User: Which surface of bovine active breakpoint cluster region-related protein (ABR) does this antibody Fv cover?

Target: VKISVVTKRERSKVPYIVRQCVEEVEKRGIEEVGIYRISGVATDIQALKAVFDANNKDILLMLSDMDINAIAGTLKLYFRELPEPLLTDRLYPAFMEGIALSDPAAKENCMMHLLRSLPDPNLITFLFLLEHLKRVAEKEPVNKMSLHNLATVFGPTLLRPSEVESKAHLTSAADIWSHDVMAQVQVLLYYLQHPPISF

Starting design: VH: EVQLVQSGGGLVKPGGSLRLSCAASGFTFSDYYMNWVRQAPGKGLEWVSYISYSGDYTYYADSVKGRFTISRDNAKNSLYLQMNSLRAEDTAVYYCARELYGVDYYDAFDIWGQGTMVTVSS VL: DIQMTQSPSSVSASIGDRVTITCRASQSISSYLNWYQQKPGKAPKLLIYAASSLQSGVPSRFSGSGSGTYFTLTISSLQAEDFAVYFCQQYYSTPYTFGGGTKVDIK

The two are predicted to dock like this:
């Protein structure tokens, strides 16, 4: 289900699963070594996601008791399973062109324009996540997660080509993913280093 | 000197229409979701509506849905509330408000207009 | 819709007193709660967001706590400028709803 549909249905601006997982990581995970890089237990992740999908009244209790790496994993899973990536597959070619620009002023203008081209629910959710990841990176001396580490984890998760785009470029999915993964990482890294919310 | 300056209130008969305006200055208006909140005389606060960055996404309290329309003009740094089919229970001071945002994700209203009185009376 | 119940409706207090105001939600709202101060004839002013985070420029004598369904705003040592009406507001989901307000008066 697309972000805009989820937020309309929940009557929220950012999906509750995103808000709650980020809140818990802010409380107990900001100093966790390898947060977002270390995999949580898969059955815990699926159980927590099922509780969110059912809007179970015990969500807060389950969050408080669950391993923080499973909570981080649940957030990653949510974004990975979106039918359209957070940064949209429609804008994927434009993001790939924008990050490849060599002139710094042209790149900045392009990259900021692309964010403004997102549907507003996607944009506000991305800004919410971006600020969180920045705060995680500020604690790198303790948690060992740099901006680059976080971009590596989240870049390919948030920005993916459409099926049509993938087929048009290569004869195998493995080739397109390995080339594009580096660029996808660079897109997220760019926004982490040049945050648009310094308004 | 971030501020929101309101205009457009007044006295109107039941069934009438009125348009409220809210002019923003001192900040990049298009970077914020905007809200209307009202307060009936001697009563508490009631959220009325919000509008997204681009204006493409709008939401309303049930009490005003179908009668009120929130809009924005980002080129003019202005927020509007078109109020149609007004009723006596719509009598209130109407505030525009800017949303605070960030990693904590707030629908916290950090900057408010001065308020505009709307009186619906026969 | 999420109903917010605020108590007490009013309190008389002296400068220097500790004042505590409570807010209960009809369902869990996690930590998605704001506190506002409103003086007569003025727009509300944001004090606390996310249940416990102090807004920039707000004195440290104001503090907030709570999660789930029960929240408090505390003024540790009341000052002359603190006599006002205080509102809680949930932002867990639309419609965003406010408590009924608590008037803090000079004794």
């Amino acid at each position: 289900v697309k972000i805009s549909v989820v937020t309309k249905r929940e009557r929220s601006k950012v999906p509750y699963i995103v808000r709650q997982c980020v809140e818990e990581v802010e409380k107990r995970g900001i100093e966790e070594v390898g947060i977002y890089r270390i995999s949580g237990v898969a059955t815990d992740i699926q159980a927590l996601k099922a509780v969110f999908d059912a809007n179970n009244k015990d969500i807060l209790l389950m969050l408080s008791d669950m391993d923080i790496n499973a909570i981080a994993g649940t957030l990653k899973l949510y974004f990975r399973e979106l039918p359209e990536p957070l940064l949209t597959d429609r804008l994927y070619p434009a993001f790939m062109e924008g990050i490849a620009l060599s002139d710094p002023a042209a790149k900045e203008n392009c990259m900021m324009h692309l964010l403004r081209s997102l549907p507003d629910p996607n944009l506000i959710t991305f800004l919410f996540l971006l600020e969180h990841l920045k705060r995680v990176a500020e604690k790198e001396p303790v948690n060992k997660m740099s901006l680059h580490n976080l971009a590596t984890v989240f870049g390919p998760t948030l920005l993916r080509p459409s099926e049509v785009e993938s087929k048009a470029h290569l004869t195998s999915a493995a080739d397109i993913w390995s080339h594009d993964v580096m660029a996808q990482v660079q897109v997220l890294l760019y926004y982490l280093q040049h945050p648009p919310i310094s308004f | 000197e971030v501020q929101l300056v309101q205009s457009g209130g007044g006295l109107v008969k039941p069934g009438g229409s009125l348009r409220l305006s809210c002019a923003a200055s001192g900040f990049t208006f298009s970077d914020y979701y905007m809200n209307w909140v009202r307060q009936a005389p001697g009563k508490g606060l009631e959220w009325v509506s919000y509008i997204s960055y681009s204006g493409d996404y709008t939401y309303y309290a049930d009490s005003v849905k179908g009668r009120f329309t929130i809009s924005r003009d980002n080129a003019k740094n202005s927020l509007y509330l078109q109020m149609n089919s007004l009723r006596a229970e719509d009598t209130a001071v109407y505030y525009c408000a800017r949303e605070l945002y960030g990693v904590d994700y707030y629908d916290a209203f950090d900057i408010w207009g001065q308020g505009t009185m709307v009186t619906v009376s026969s | 819709d999420i109903q917010m119940t605020q108590s007490p409706s009013s309190v008389s207090a002296s400068i220097g007193d500790r004042v505590t105001i409570t807010c209960r939600a009809s369902q869990s709202i996690s930590s998605y709660l704001n506190w506002y101060q409103q003086k007569p004839g003025k727009a509300p002013k944001l004090l606390i967001y996310a249940a416990s985070s102090l807004q920039s420029g707000v004195p440290s004598r104001f503090s907030g706590s709570g999660s789930g369904t029960y929240f408090t705003l505390t003024i540790s040592s009341l000052q002359a400028e603190d006599f006002a009406v205080y509102f809680c507001q949930q932002y867990y989901s639309t419609p965003y709803t406010f408590g009924g307000g608590t008037k803090v008066d000079i004794k």

Expert: It covers a largely helical face and the adjoining loops, including Arg11, Lys13, Asp120 and Ile124. Antibody residues are marked HC (heavy chain) or LC (light chain), unmarked residues are the target's, and numbering is sequential along each chain. All structures and binding effects here are computed, not measured.

User: What happens with HC D31I, Y33I and Y105D?

Expert: This candidate is predicted to impair binding. It gives up HC Asp31's salt bridge to Arg116 and both tyrosines' packing against Lys13 and Ile124. Its placement is uncertain, and no single mutation can be blamed.

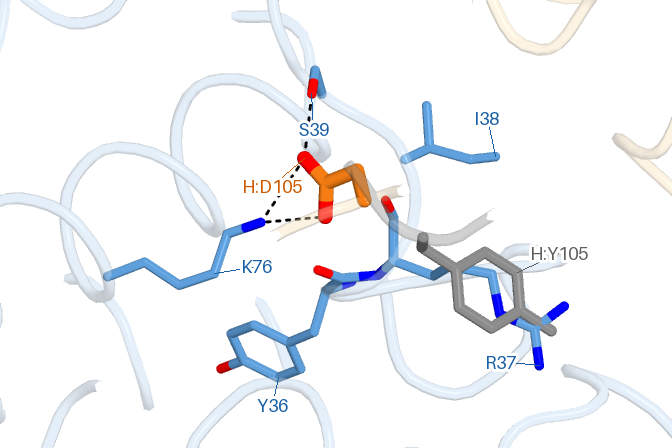
HC Y105D with target Tyr36, Arg37 and Lys76, old binder overlaid on the new pose (old side chain gray, new orange, target blue). Each close-up shows one of several predicted models, with close polar atoms joined by dashes; the text counts only contacts that most of the models share.

User: And HC Y50D, Y53H and Y105L with LC Y91K?

Expert: These are expected to hurt, so the starting design stays. HC Tyr50 and HC Tyr105 originally lie against Lys13, HC Tyr53 covers Asp120, Leu123 and Ile124, and LC Tyr91 grazes Arg19. Lost aromatic packing may matter, but the replacements cannot be reliably placed.

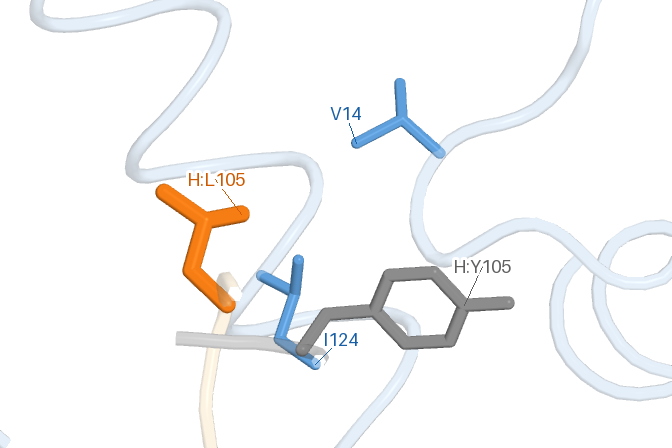
HC Y105L with target Val14 and Ile124, poses overlaid.

User: What about HC Y101S, G102L, V103S and D104A?

Expert: They are expected to enhance affinity greatly, giving the best design so far. HC Leu102 takes over the Ile197 contact from HC Tyr101, whose serine replacement only brushes Glu131. HC Ser103 hydrogen-bonds to Glu131, where valine merely packed, and meets Leu127. HC Ala104 trades an Arg135 salt bridge for packing against Lys13 and Ile124, while HC Tyr105 gains a hydrogen bond to Glu26. The loop as a whole seems to fit better.

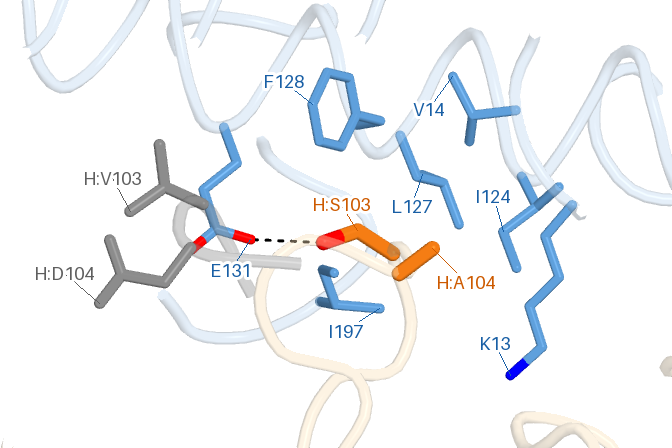
HC V103S and D104A with target Lys13, Ile124, Leu127 and Glu131, poses overlaid.

User: Building on that, what do HC D31S and S54R do?

Expert: They are predicted to be harmless but bring no gain, and are dropped. HC Ser31 exchanges the Arg116 salt bridge for a hydrogen bond to Phe199's backbone. HC Arg54 loses serine's side-chain bond to Asp120 but reaches the backbone of Arg116 and Leu118. The trades may cancel.

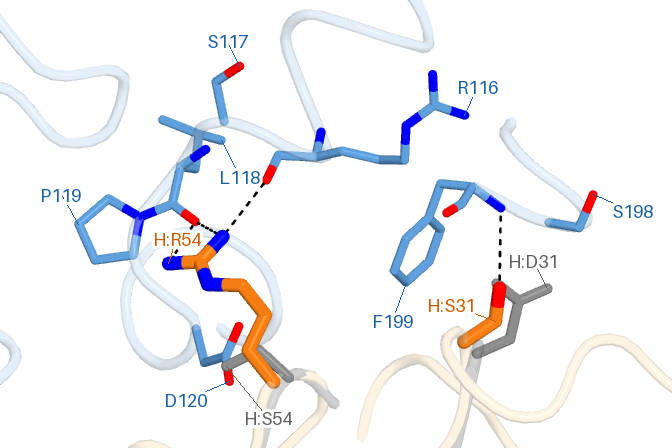
HC S54R and D31S with target Arg116, Leu118, Asp120 and Phe199.

User: How do HC Y59D, S101T and L102P fare?

Expert: This candidate is predicted to improve binding and becomes the best design so far. HC Asp59 keeps tyrosine's contact with Arg11 and adds a salt bridge, while HC Tyr60's backbone also bonds to that arginine. HC Thr101 has no lasting contact, and HC Pro102 gives up Ile197 to skim Ile124 and Ser198. Charge pairing and a stiffer loop are both plausible causes.

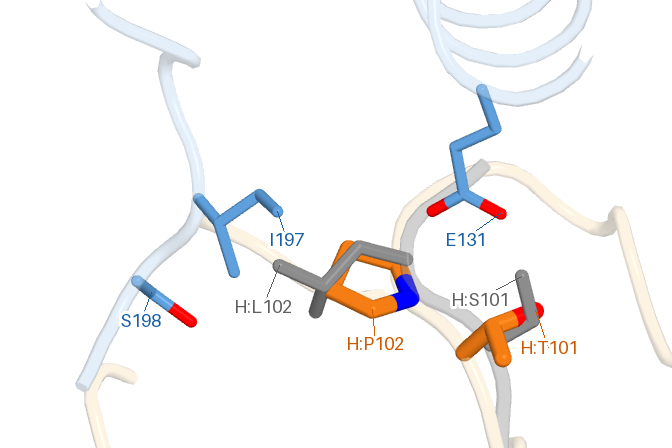
HC L102P and S101T with target Glu131, Ile197 and Ser198.

User: What does HC D31S do alone?

Expert: Predicted binding is essentially unchanged, so it is not kept. Aspartate's contacts with Arg116 and Ser198 give way to packing and a hydrogen bond with Phe199, apparently an even exchange.

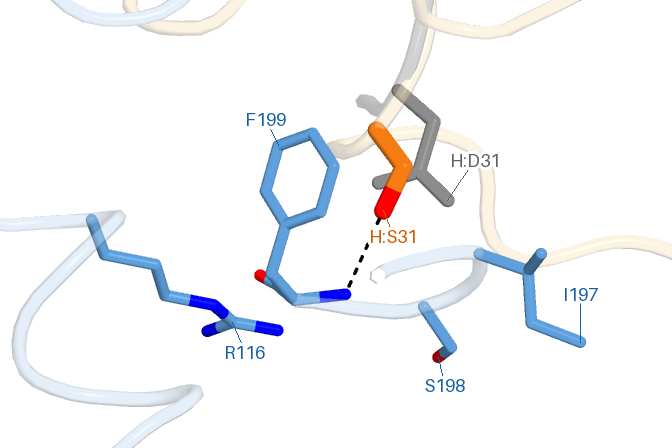
HC D31S with target Arg116, Ser198 and Phe199.

User: And HC T101V, P102L and A104N?

Expert: They are expected to reduce affinity sharply. HC Val101 reaches Phe199, HC Leu102 finds no stable partner, and HC Asn104 bonds to Arg135 instead of resting against Lys13 and Ile124. The antibody shifts, losing packing at Arg11 and Leu127. Asparagine may be too large or polar for alanine's spot, though its effect is not isolated.

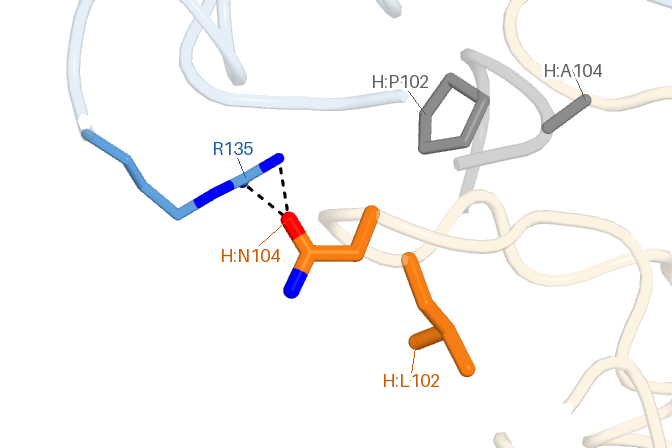
HC A104N and P102L with target Arg135, poses overlaid.

User: What about HC T101L, P102S and A104G?

Expert: The set is predicted to be harmful. HC Leu101 gains contact with Phe199 and HC Ser102 with Ile197, but HC Gly104 lacks alanine's packing, and HC Ser103 loses its bond to Glu131. Removing proline while adding glycine may loosen the loop too much.

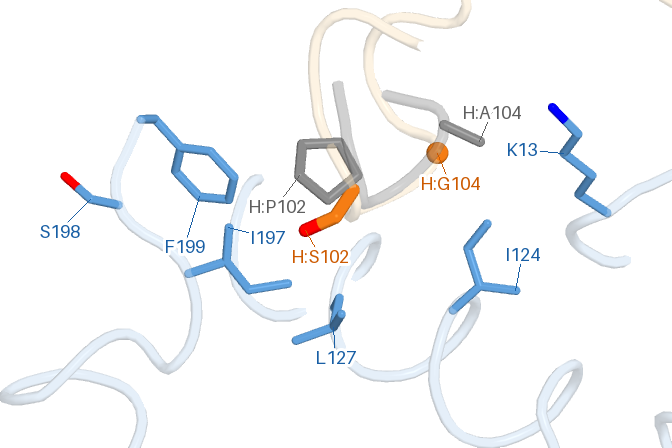
HC P102S and A104G with target Lys13, Ile124 and Ile197.

User: And HC T101V, P102R and A104G?

Expert: These are expected to hurt. HC Arg102 settles against Ile197, which HC Val101 only grazes, and HC Gly104 makes lighter contact than alanine. The Arg116 salt bridge and some packing at Arg11 and Leu127 disappear, perhaps outweighing the gains.

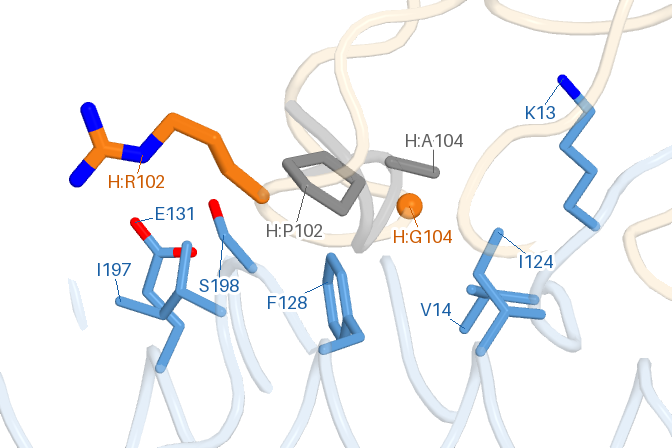
HC A104G and P102R with target Val14, Ile124, Phe128 and Ile197.

User: What happens with LC I29D and T94D?

Expert: The pair is predicted to impair binding severely, leaving no dependable pose. LC Thr94 originally hydrogen-bonds to Arg11's backbone and side chain, a geometry aspartate may not reproduce despite its complementary charge. LC Ile29 has no consistent target contact, so a charge there might instead disturb its own loop.

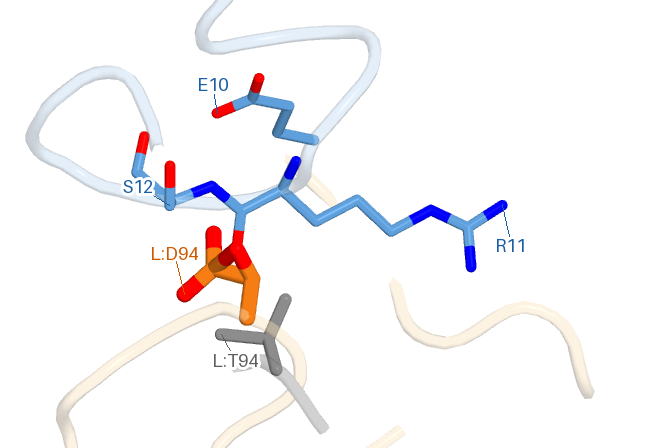
LC T94D with target Glu10, Arg11 and Ser12.

User: How about HC D31S with A104G?

Expert: This is predicted to be slightly helpful and becomes the best design so far. HC Ser31 again swaps Arg116 for Phe199, as HC Thr28 bonds to Ser198 and HC Tyr53 reaches Phe199. HC Gly104 replaces alanine's packing with faint contact at Ile124 and Phe128. Since HC D31S alone is neutral, glycine or the pairing probably supplies the edge, though the contacts do not show how.

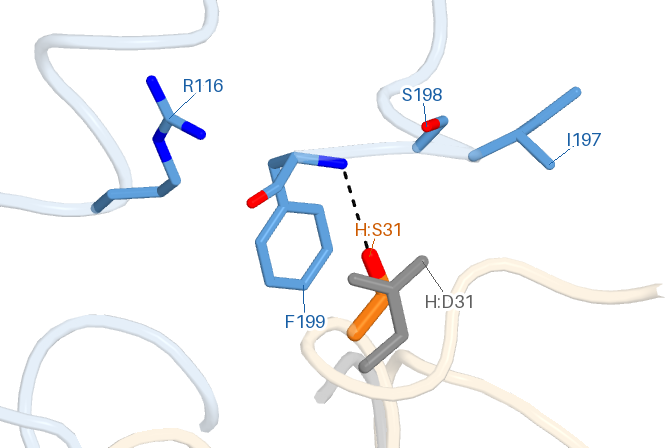
HC D31S with target Arg116, Ser198 and Phe199.

User: From there, what do HC S31D, T101V and P102L do?

Expert: They are expected to reduce affinity. HC Asp31 recovers the Arg116 salt bridge but leaves Phe199. HC Pro102 sits against Phe199 in the best design so far, whereas leucine hardly reaches it. New packing by HC Val101 against Lys13 and Ile124 apparently does not compensate.

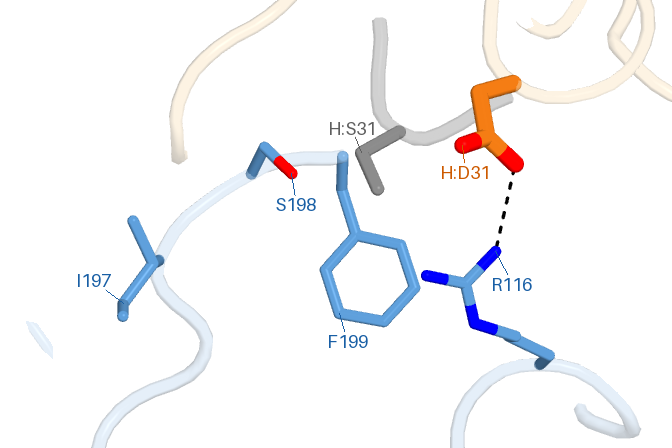
HC S31D with target Arg116, Ser198 and Phe199.

User: And HC Y53R?

Expert: This mutation is predicted to be very harmful. Arginine forms a salt bridge with Asp120 but surrenders the ring's packing against Asp120, Leu123, Ile124 and Phe199. The antibody moves, and HC Ser52 loses its bond to Asp120. This mostly hydrophobic patch seems to need an aromatic surface more than a charge partner.

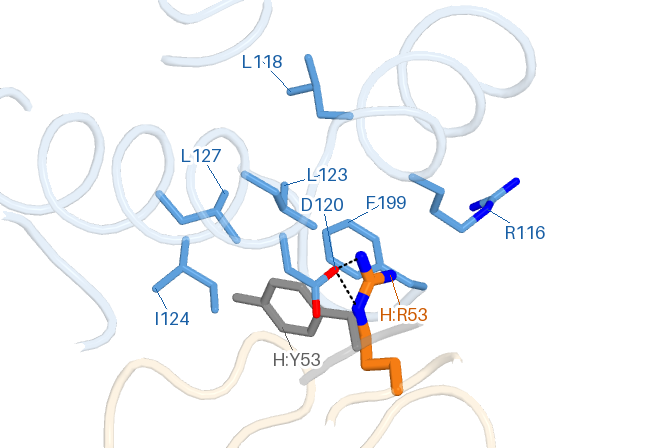
HC Y53R with target Asp120, Leu123, Ile124 and Phe199.

User: What about HC D56S and D107E?

Expert: They are predicted to be harmless, without benefit, and are not kept. HC position 56 only brushes Asp120 either way. HC Glu107 loses aspartate's salt bridge to Lys13, possibly offset by new hydrogen bonds from LC Tyr32 to Glu23 and LC Tyr91 to Arg19.

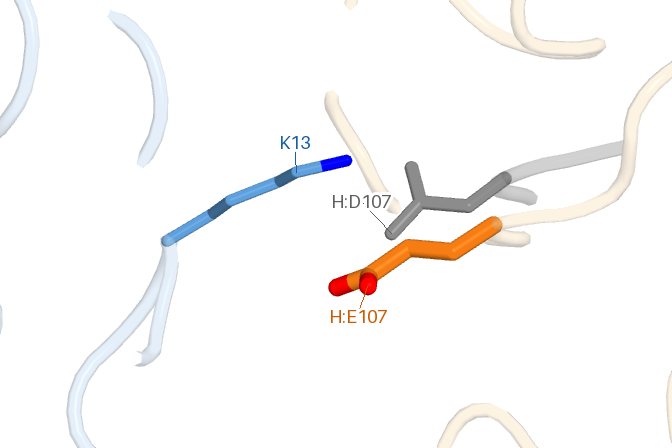
HC D107E with target Lys13.

User: And HC T101V with P102L?

Expert: The pair is expected to hurt. HC Val101 again gains Lys13 and Ile124, but proline's packing against Phe199 goes, as do HC Ser31's bond to Phe199 and HC Tyr50's contact with Lys13. These loop mutations thus appear costly even without HC S31D.

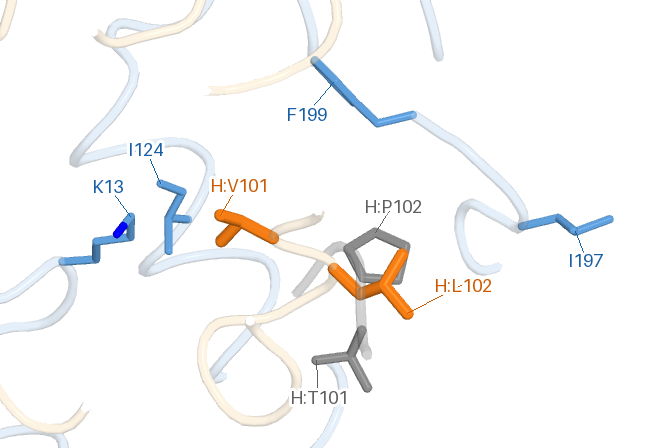
HC P102L and T101V with target Lys13, Ile124 and Phe199.

User: Which design is best overall, and what does this target want?

Expert: The candidate that adds HC D31S and A104G is best, and is predicted to bind far better than the start. Altogether it carries HC D31S, Y59D, Y101T, G102P, V103S and D104G.

Final design: VH: EVQLVQSGGGLVKPGGSLRLSCAASGFTFSSYYMNWVRQAPGKGLEWVSYISYSGDYTDYADSVKGRFTISRDNAKNSLYLQMNSLRAEDTAVYYCARELTPSGYYDAFDIWGQGTMVTVSS VL: DIQMTQSPSSVSASIGDRVTITCRASQSISSYLNWYQQKPGKAPKLLIYAASSLQSGVPSRFSGSGSGTYFTLTISSLQAEDFAVYFCQQYYSTPYTFGGGTKVDIK

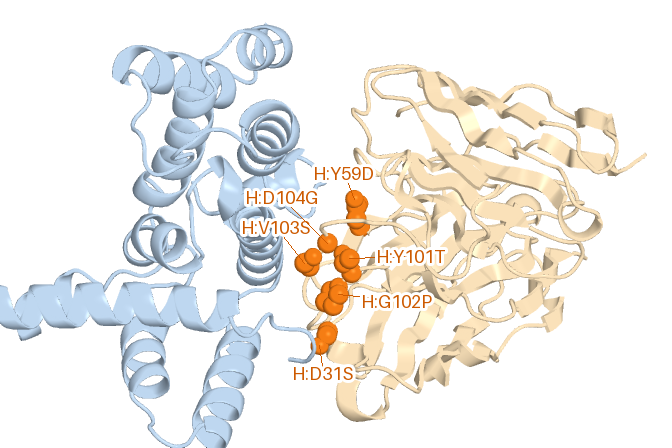
The final complex, with the target pale blue, the binder pale orange and side chains that differ from the start as orange spheres.

The predictions favor aromatic side chains on the hydrophobic patches: HC Tyr53 against Leu123, Ile124 and Phe199, HC Tyr33 against Ile124, and HC Tyr105 against Val22 and Phe128. They favor acids near the basic loop, with HC Asp59 and HC Asp62 at Arg11, and HC Glu99 and the seemingly more tolerant HC Asp107 at Lys13. Small hydroxyl side chains supply hydrogen bonds, from HC Ser52 and HC Ser54 to Asp120 and from LC Thr94 to Arg11.

Across HC positions 101 to 104, the modelled preference is a compact run of threonine, proline, serine and glycine or alanine. The predictions disfavor replacing that threonine and proline together, putting aspartates at both LC positions 29 and 94, and trading broad tyrosine packing for a charge, even when a salt bridge results.